Variants of a minibinder against a winged helix DNA-binding domain protein

The target is a winged helix DNA-binding domain protein from Pseudomonadota.

Target sequence: MLQLRDLPTSDVLRKFAARYPEADVSAVASFLTLLRVATELSQALDGFLARHGLLQGRWWVLILLMREDALESSPSALAQKAGVTRATMTGLLDGLEREGLVQRVFDTADRRRLTVRLLPAGQAVLDAVMPDYYRRVRTLMAGLDEDQRAALQAMLGVVRSGTDAFS

Starting binder: SKKTNKEIFDELHKQIIELHKEVAEELEKSGGKDPELFEAEKRLREIKDQAEEFDIEGFEEEDAFFFFFFLESALDYYRDLLIEKIAAQ

Backbone model:
Amino acid sequence: MLQLRDLPTSDVLRKFAARYPEADVSAVASFLTLLRVATELSQALDGFLARHGLLQGRWWVLILLMREDALESSPSALAQKAGVTRATMTGLLDGLEREGLVQRVFDTADRRRLTVRLLPAGQAVLDAVMPDYYRRVRTLMAGLDEDQRAALQAMLGVVRSGTDAFS
Amino acid sequence: SKKTNKEIFDELHKQIIELHKEVAEELEKSGGKDPELFEAEKRLREIKDQAEEFDIEGFEEEDAFFFFFFLESALDYYRDLLIEKIAAQ
């Protein structure tokens, strides 16, 4: 997928707004900046995780399991929470199980469910990665104080609530 | 016509039972000493035994999909392992 790496200048945006009066220059600039930053952060995270031998999707699944008190979830709940297709989640679980990090079991309490369980080896992978991950996030966000971080989260929440604009 | 969830489950469960038997025989031939066959026998036995207790007709569609795909992936993986172990003799 092509993604715009060179963000348009204010002059470029004003040129387009002259031809397309629907264009709100600051709204467009903000939207494109958000998309570019999200892409760059995701790529940086991929690189960091790869140095730890991890694919980003697998890492998120381990985290979603660790969030549960019983260290268990269903494949359908995991797919929903991760925002991925059924096929993608199945592939992630296959890889994780083959490496001994999770196990899929038939739920004995509910004979109508397949359950994914985090294994001790999977917990060990998280324990090896998470402290360094958190230190790097601290460095990444160090230029923003607590009030600025809270304001950023609130503004992104407003943007997230408006995604139906593209429906 | 399309197979029902019950028919799909019965076919996959039968294949799991047969594969477990074959892996257990190969483990026995190794004198119980091959660690990969040992873990495969154990895992297939767990899957086989747990599947016997399930009511597949009560599964929601989304859970049935993940369940069938899990069984198919296990069959593919352990069949490949078994073939490798037989060829290595």

All structures and binding outcomes here come from computed models of the complex, not from measurements.

1. Would the R43I variant bind the target more weakly than the starting design, or more strongly? Prediction: More weakly, most likely. Arg43, in binder helix 2, forms a salt bridge with the target's Glu97, lies against its Gln103 and hydrogen-bonds to its Arg104 backbone. Isoleucine cannot make these polar interactions, and the variant has no reliable modelled placement.

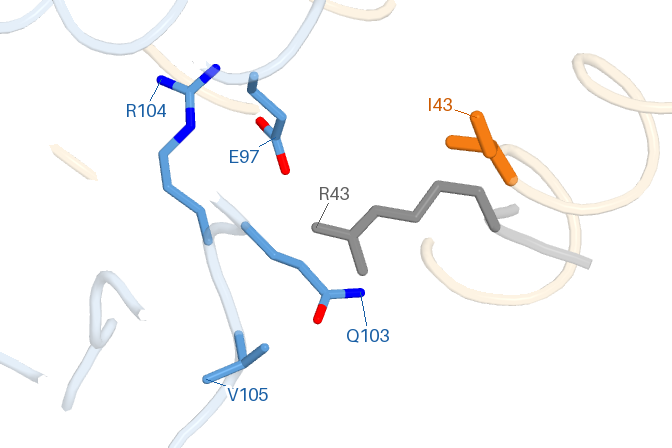
R43I is shown near target Glu97, Gln103 and Arg104, with the old side chain gray, the new one orange and target residues blue. Throughout, dashed lines are the polar contacts of just the one model drawn; the text counts only contacts that most of the models share.

2. Does F67A make this binder stickier to the target? Prediction: Yes, far stickier. In binder helix 3, alanine touches target Phe106 as phenylalanine did. The binder's Phe9 and Leu71 now reach that ring too, and its Phe54 meets target Arg112. The smaller side chain probably lets the surfaces settle together. F67A is carried forward.

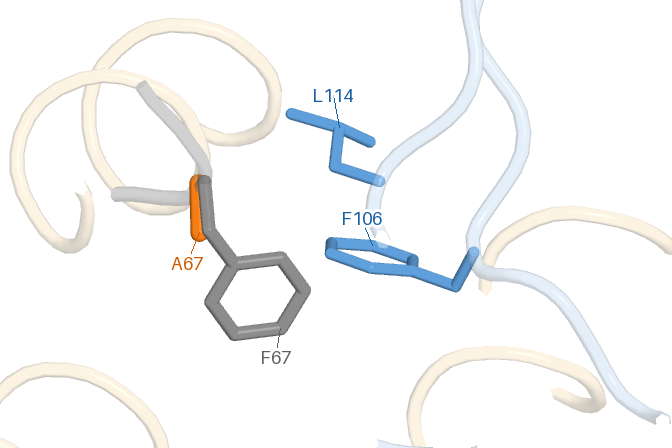
F67A is shown with target Phe106 and Leu114.

3. Does Q50M strengthen, weaken or preserve binding? Prediction: It weakens binding greatly, by this estimate. Gln50, in binder helix 2, rests against target Phe106 and hydrogen-bonds to its backbone. Methionine touches target Val105 and Phe106 but loses that bond, and the backbone hydrogen bond from binder Glu53 to target Arg111 also disappears. Nonpolar contact seems a poor substitute for the amide.

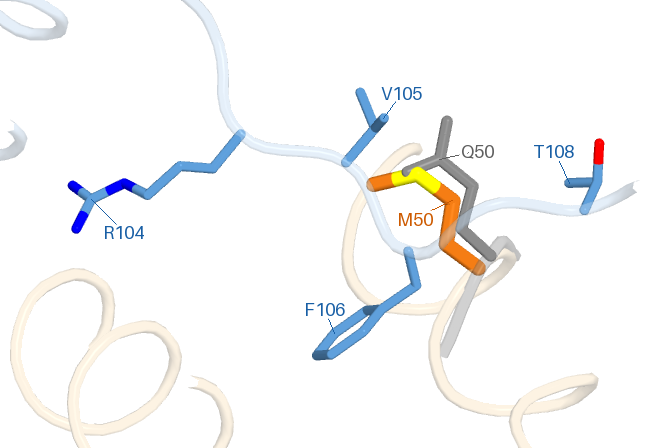
Q50M is shown with target Val105 and Phe106.

4. How does A51L look for binding? Prediction: Unremarkable, with binding about unchanged. Either side chain at this binder helix 2 position touches target Phe106. With leucine, binder Phe9 loses that ring, and binder Glu53 and Asp55 lose contacts with target Arg111. The contacts do not explain why this costs so little. Alanine stays.

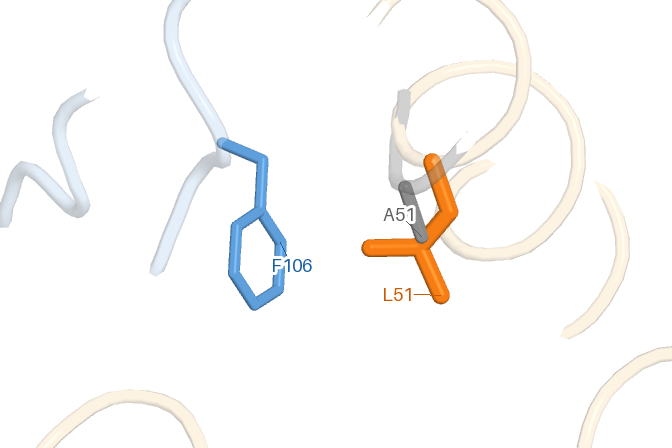
A51L is shown beside target Phe106.

5. Does D63Q favour or disfavour binding? Prediction: It strongly disfavours binding. Asp63, in binder helix 3, hydrogen-bonds to target Ser76, whereas the glutamine variant cannot be positioned with confidence. A short, charged carboxylate may suit this hydroxyl and the nearby target arginines better than a longer, neutral amide.

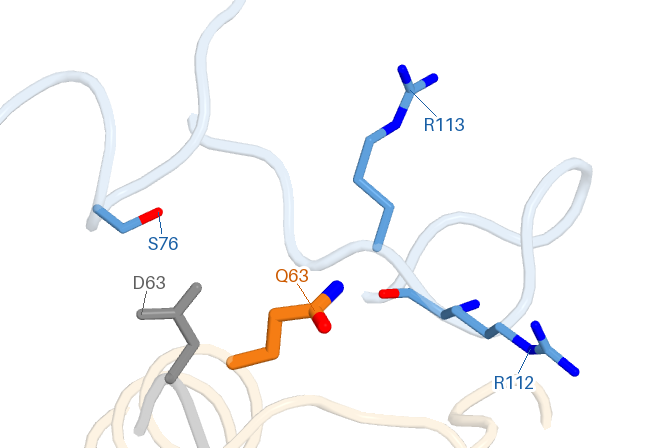
D63Q, laid onto the earlier design's pose, is shown with target Ser76, Arg112 and Arg113.

6. Would the F70D variant bind more weakly than the best design so far, or more strongly? Prediction: Much more weakly, most likely. Phe70, in binder helix 3, nestles against target Arg104, Phe106 and Leu114. With aspartate, no convincing arrangement of the complex emerges, plausibly because a small charged group replaces a broad ring in largely nonpolar surroundings.

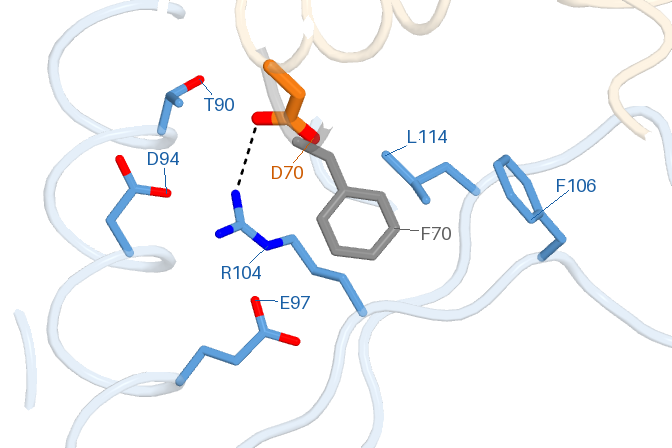
F70D is shown among target residues including Arg104, Phe106 and Leu114.

7. Does A67E make the binder stickier? Prediction: No, far less sticky. Glutamate keeps alanine's contact with target Phe106, touches target Leu114 and hydrogen-bonds to that leucine's backbone. However, binder Asp55 loses target Arg112, and binder Asp63 loses its bond to target Ser76. Since phenylalanine also fares poorly here, this helix 3 position appears to need a small side chain.

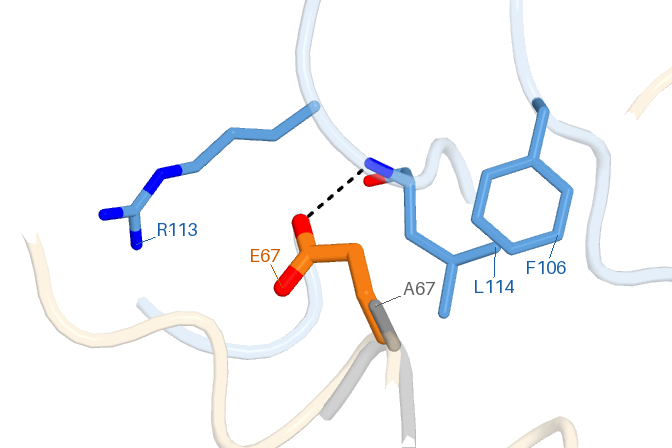
A67E is shown with target Phe106, Arg113 and Leu114.

8. Is F9R likely to strengthen, weaken or preserve binding? Prediction: It weakens binding, by this estimate. Phe9 reaches target Phe106 from binder helix 1, while arginine finds no lasting partner on the target. Binder Phe59 gains contact with that ring, but binder Ala51 loses it, and binder Phe54 leaves target Arg111 and Arg112. The phenylalanine may help organise the surrounding nonpolar cluster.

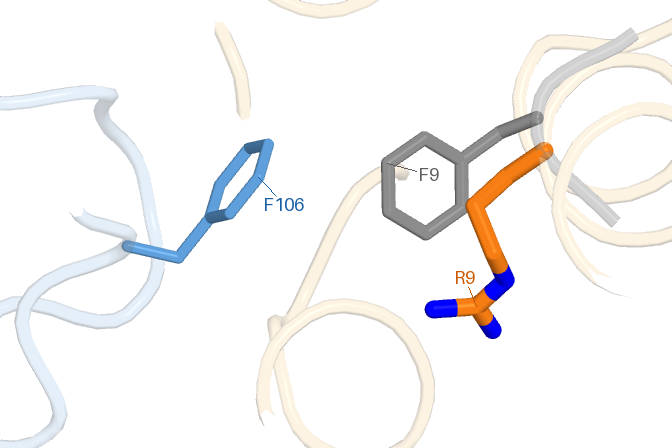
F9R is shown beside target Phe106.

9. How does F66V look for binding? Prediction: Poor; binding deteriorates. Phe66, in binder helix 3, spans target Pro75, Ser76, Arg86 and Met89. Valine retains only the proline contact, suggesting that this patch needs reach as well as nonpolar character.

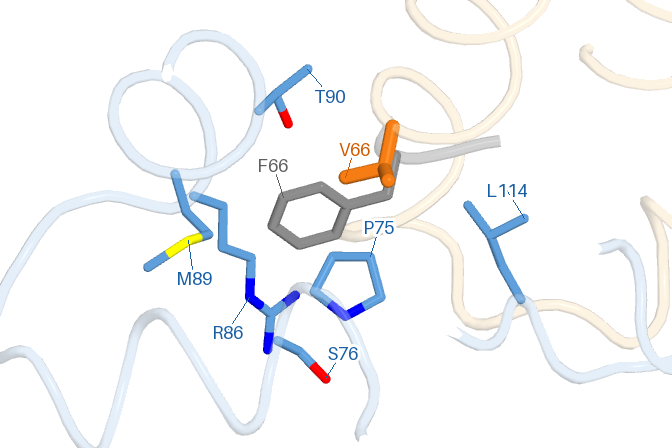
F66V is shown with target Pro75, Ser76, Arg86 and Met89.

10. Does R43M favour or disfavour binding? Prediction: It disfavours binding. Methionine in binder helix 2 only grazes target Gln103, giving up arginine's salt bridge to target Glu97 and its bond to the target's Arg104 backbone. Length and flexibility apparently cannot replace the charged, hydrogen-bonding tip.

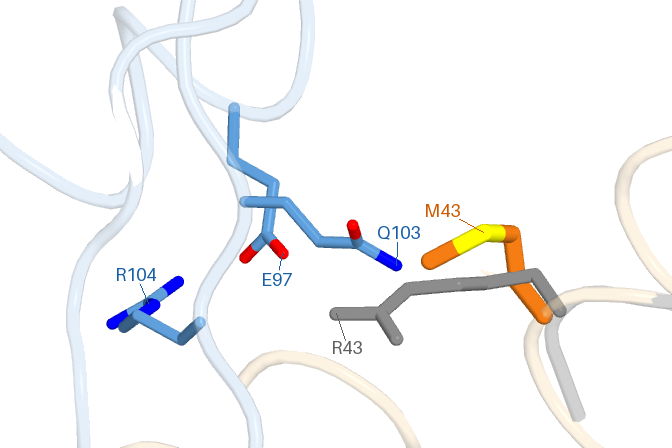
R43M is shown with target Glu97, Gln103 and Arg104.

11. Would the R43Y variant bind more weakly than the best design so far, or more strongly? Prediction: More weakly, most likely. Tyrosine lies against target Glu97 and hydrogen-bonds to it, but lacks arginine's salt bridge and its contacts with target Gln103 and Arg104. Like isoleucine and methionine, it seems unable to match arginine's combination of charge and backbone bonding.

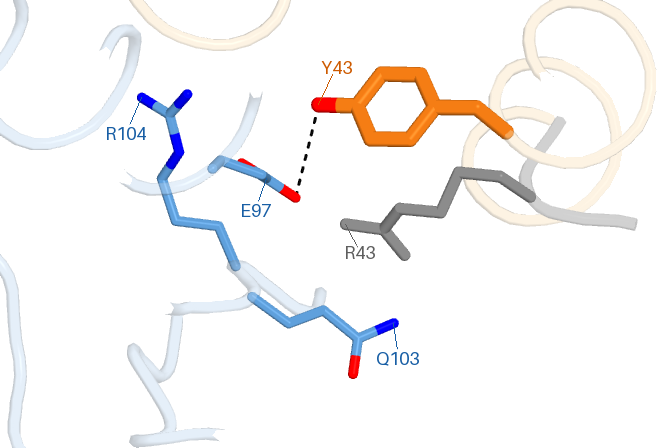
R43Y is shown near target Glu97, Gln103 and Arg104.

12. Does F69D make the binder stickier? Prediction: Yes, stickier. Phe69, in binder helix 3, simply leans on target Thr90. Aspartate keeps that contact, adds a hydrogen bond to the threonine and forms a salt bridge with target Arg86. A carboxylate likely complements this polar, positively charged spot better than a ring does. F69D is carried forward with F67A.

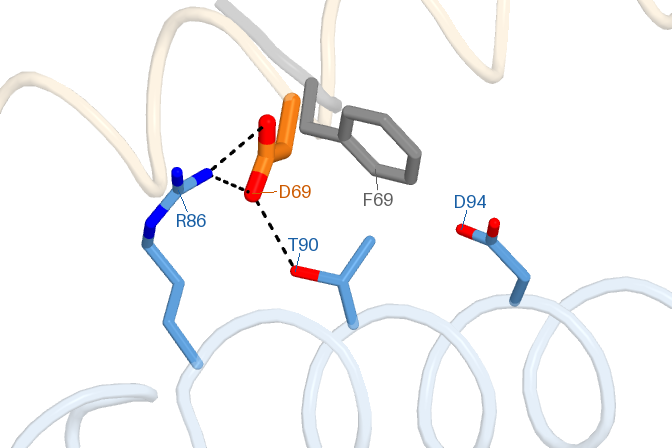
F69D is shown with target Arg86, Thr90 and Asp94.

13. Does E46N strengthen, weaken or preserve binding? Prediction: It preserves binding, by this estimate. Glu46, in binder helix 2, only brushes target Gln103, and asparagine makes no consistent target contact. There seems to be little to lose here, and glutamate stays.

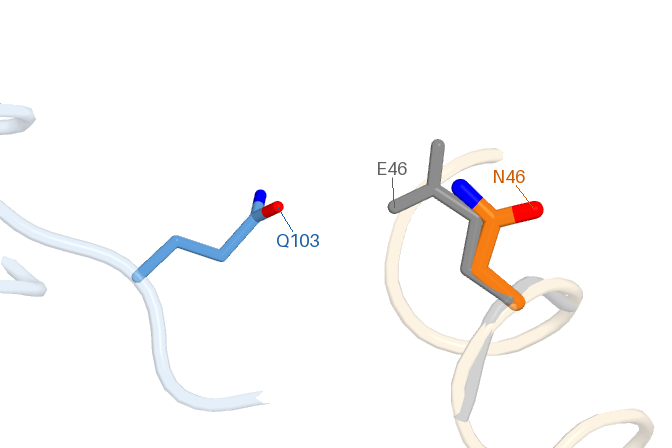
E46N is shown beside target Gln103.

14. How does E53R look for binding? Prediction: Unremarkable, with binding about unchanged. In the best design so far, Glu53 at the end of binder helix 2 just skims target Arg111. Arginine makes similarly faint contact with target Thr108 and Arg111, which may be why reversing the charge matters little. The replacement is not kept.

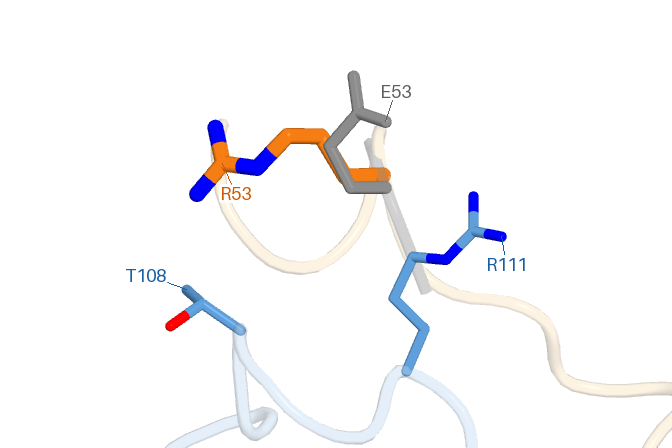
E53R is shown with target Thr108 and Arg111.

15. Does Y77F favour or disfavour binding? Prediction: It does neither. Either ring at this binder helix 3 position lies against target Arg98, so the hydroxyl appears dispensable. Tyrosine stays.

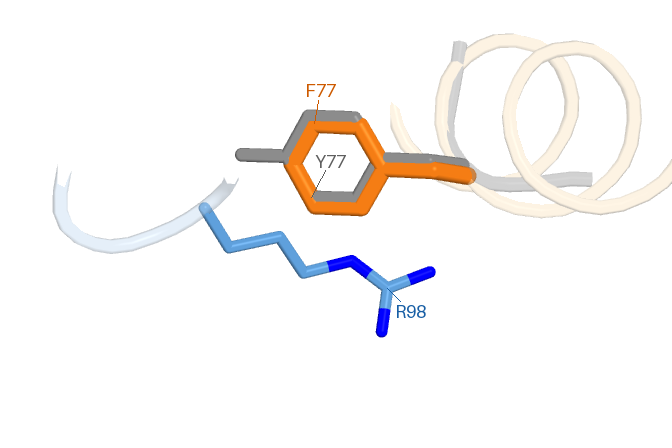
Y77F is shown beside target Arg98.

16. Would the F54V variant bind more weakly than the best design so far, or more strongly? Prediction: More strongly, most likely. Phe54, in the loop after binder helix 2, touches target Phe106, Arg111, Arg112 and Arg113. Valine keeps only target Phe106, while binder Phe59 gains that ring and loses target Leu114. The loop may settle better with less bulk, though the contacts alone do not explain the gain. F54V is carried forward.

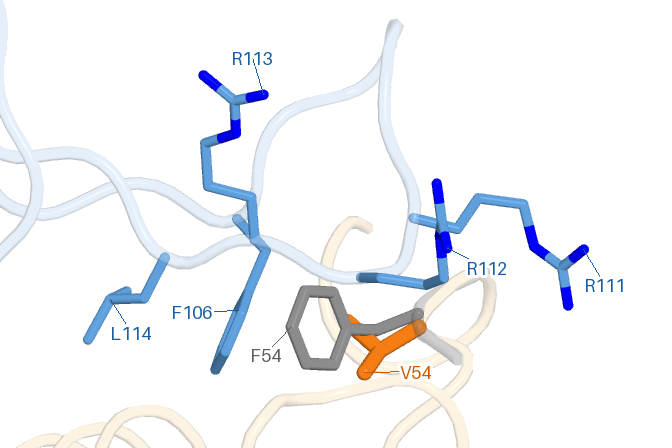
F54V is shown with target Phe106, Arg111, Arg112, Arg113 and Leu114.

17. Does F70Y make the binder stickier? Prediction: No, about equally sticky. Tyrosine in binder helix 3 preserves phenylalanine's contacts with target Arg104, Phe106 and Leu114 and adds a hydrogen bond to that arginine's backbone. The bond may merely repay the cost of taking the hydroxyl out of water. Phenylalanine stays.

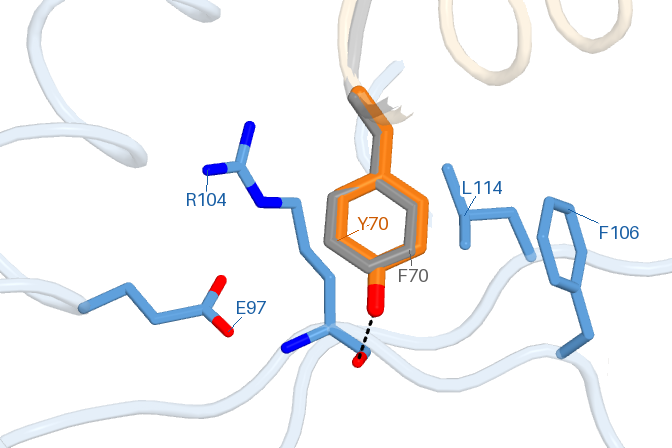
F70Y is shown with target Glu97, Arg104, Phe106 and Leu114.

The best design overall is F67A+F69D+F54V, with a confidently modelled interface and predicted binding far better than that of the starting design.

Final binder: SKKTNKEIFDELHKQIIELHKEVAEELEKSGGKDPELFEAEKRLREIKDQAEEVDIEGFEEEDAFFAFDFLESALDYYRDLLIEKIAAQ

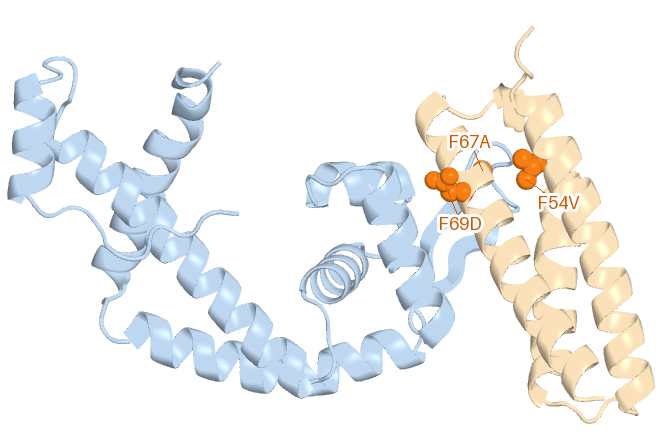
The final complex shows the target in pale blue and the binder in pale orange, with side chains that differ from the start as orange spheres.

The predictions favour a binder that surrounds target Phe106 with nonpolar side chains of suitable size: aromatic rings at binder positions 9 and 70, a small alanine at 67 and a compact valine at 54. Binder position 66 does better with a broad ring than with valine, covering target Pro75, Ser76, Arg86 and Met89.

Around these patches, the models favour matched polar partners: binder Arg43 for target Glu97 and the target's Arg104 backbone, binder Gln50 for the target's Phe106 backbone, binder Asp63 for target Ser76, and binder Asp69 for target Arg86 and Thr90. Binder positions 46, 51, 53 and 77 tolerate the replacements tried. The predictions argue against removing the binder's polar anchors, adding bulk at position 67, shrinking position 66 or putting charge in place of the rings at 9 and 70.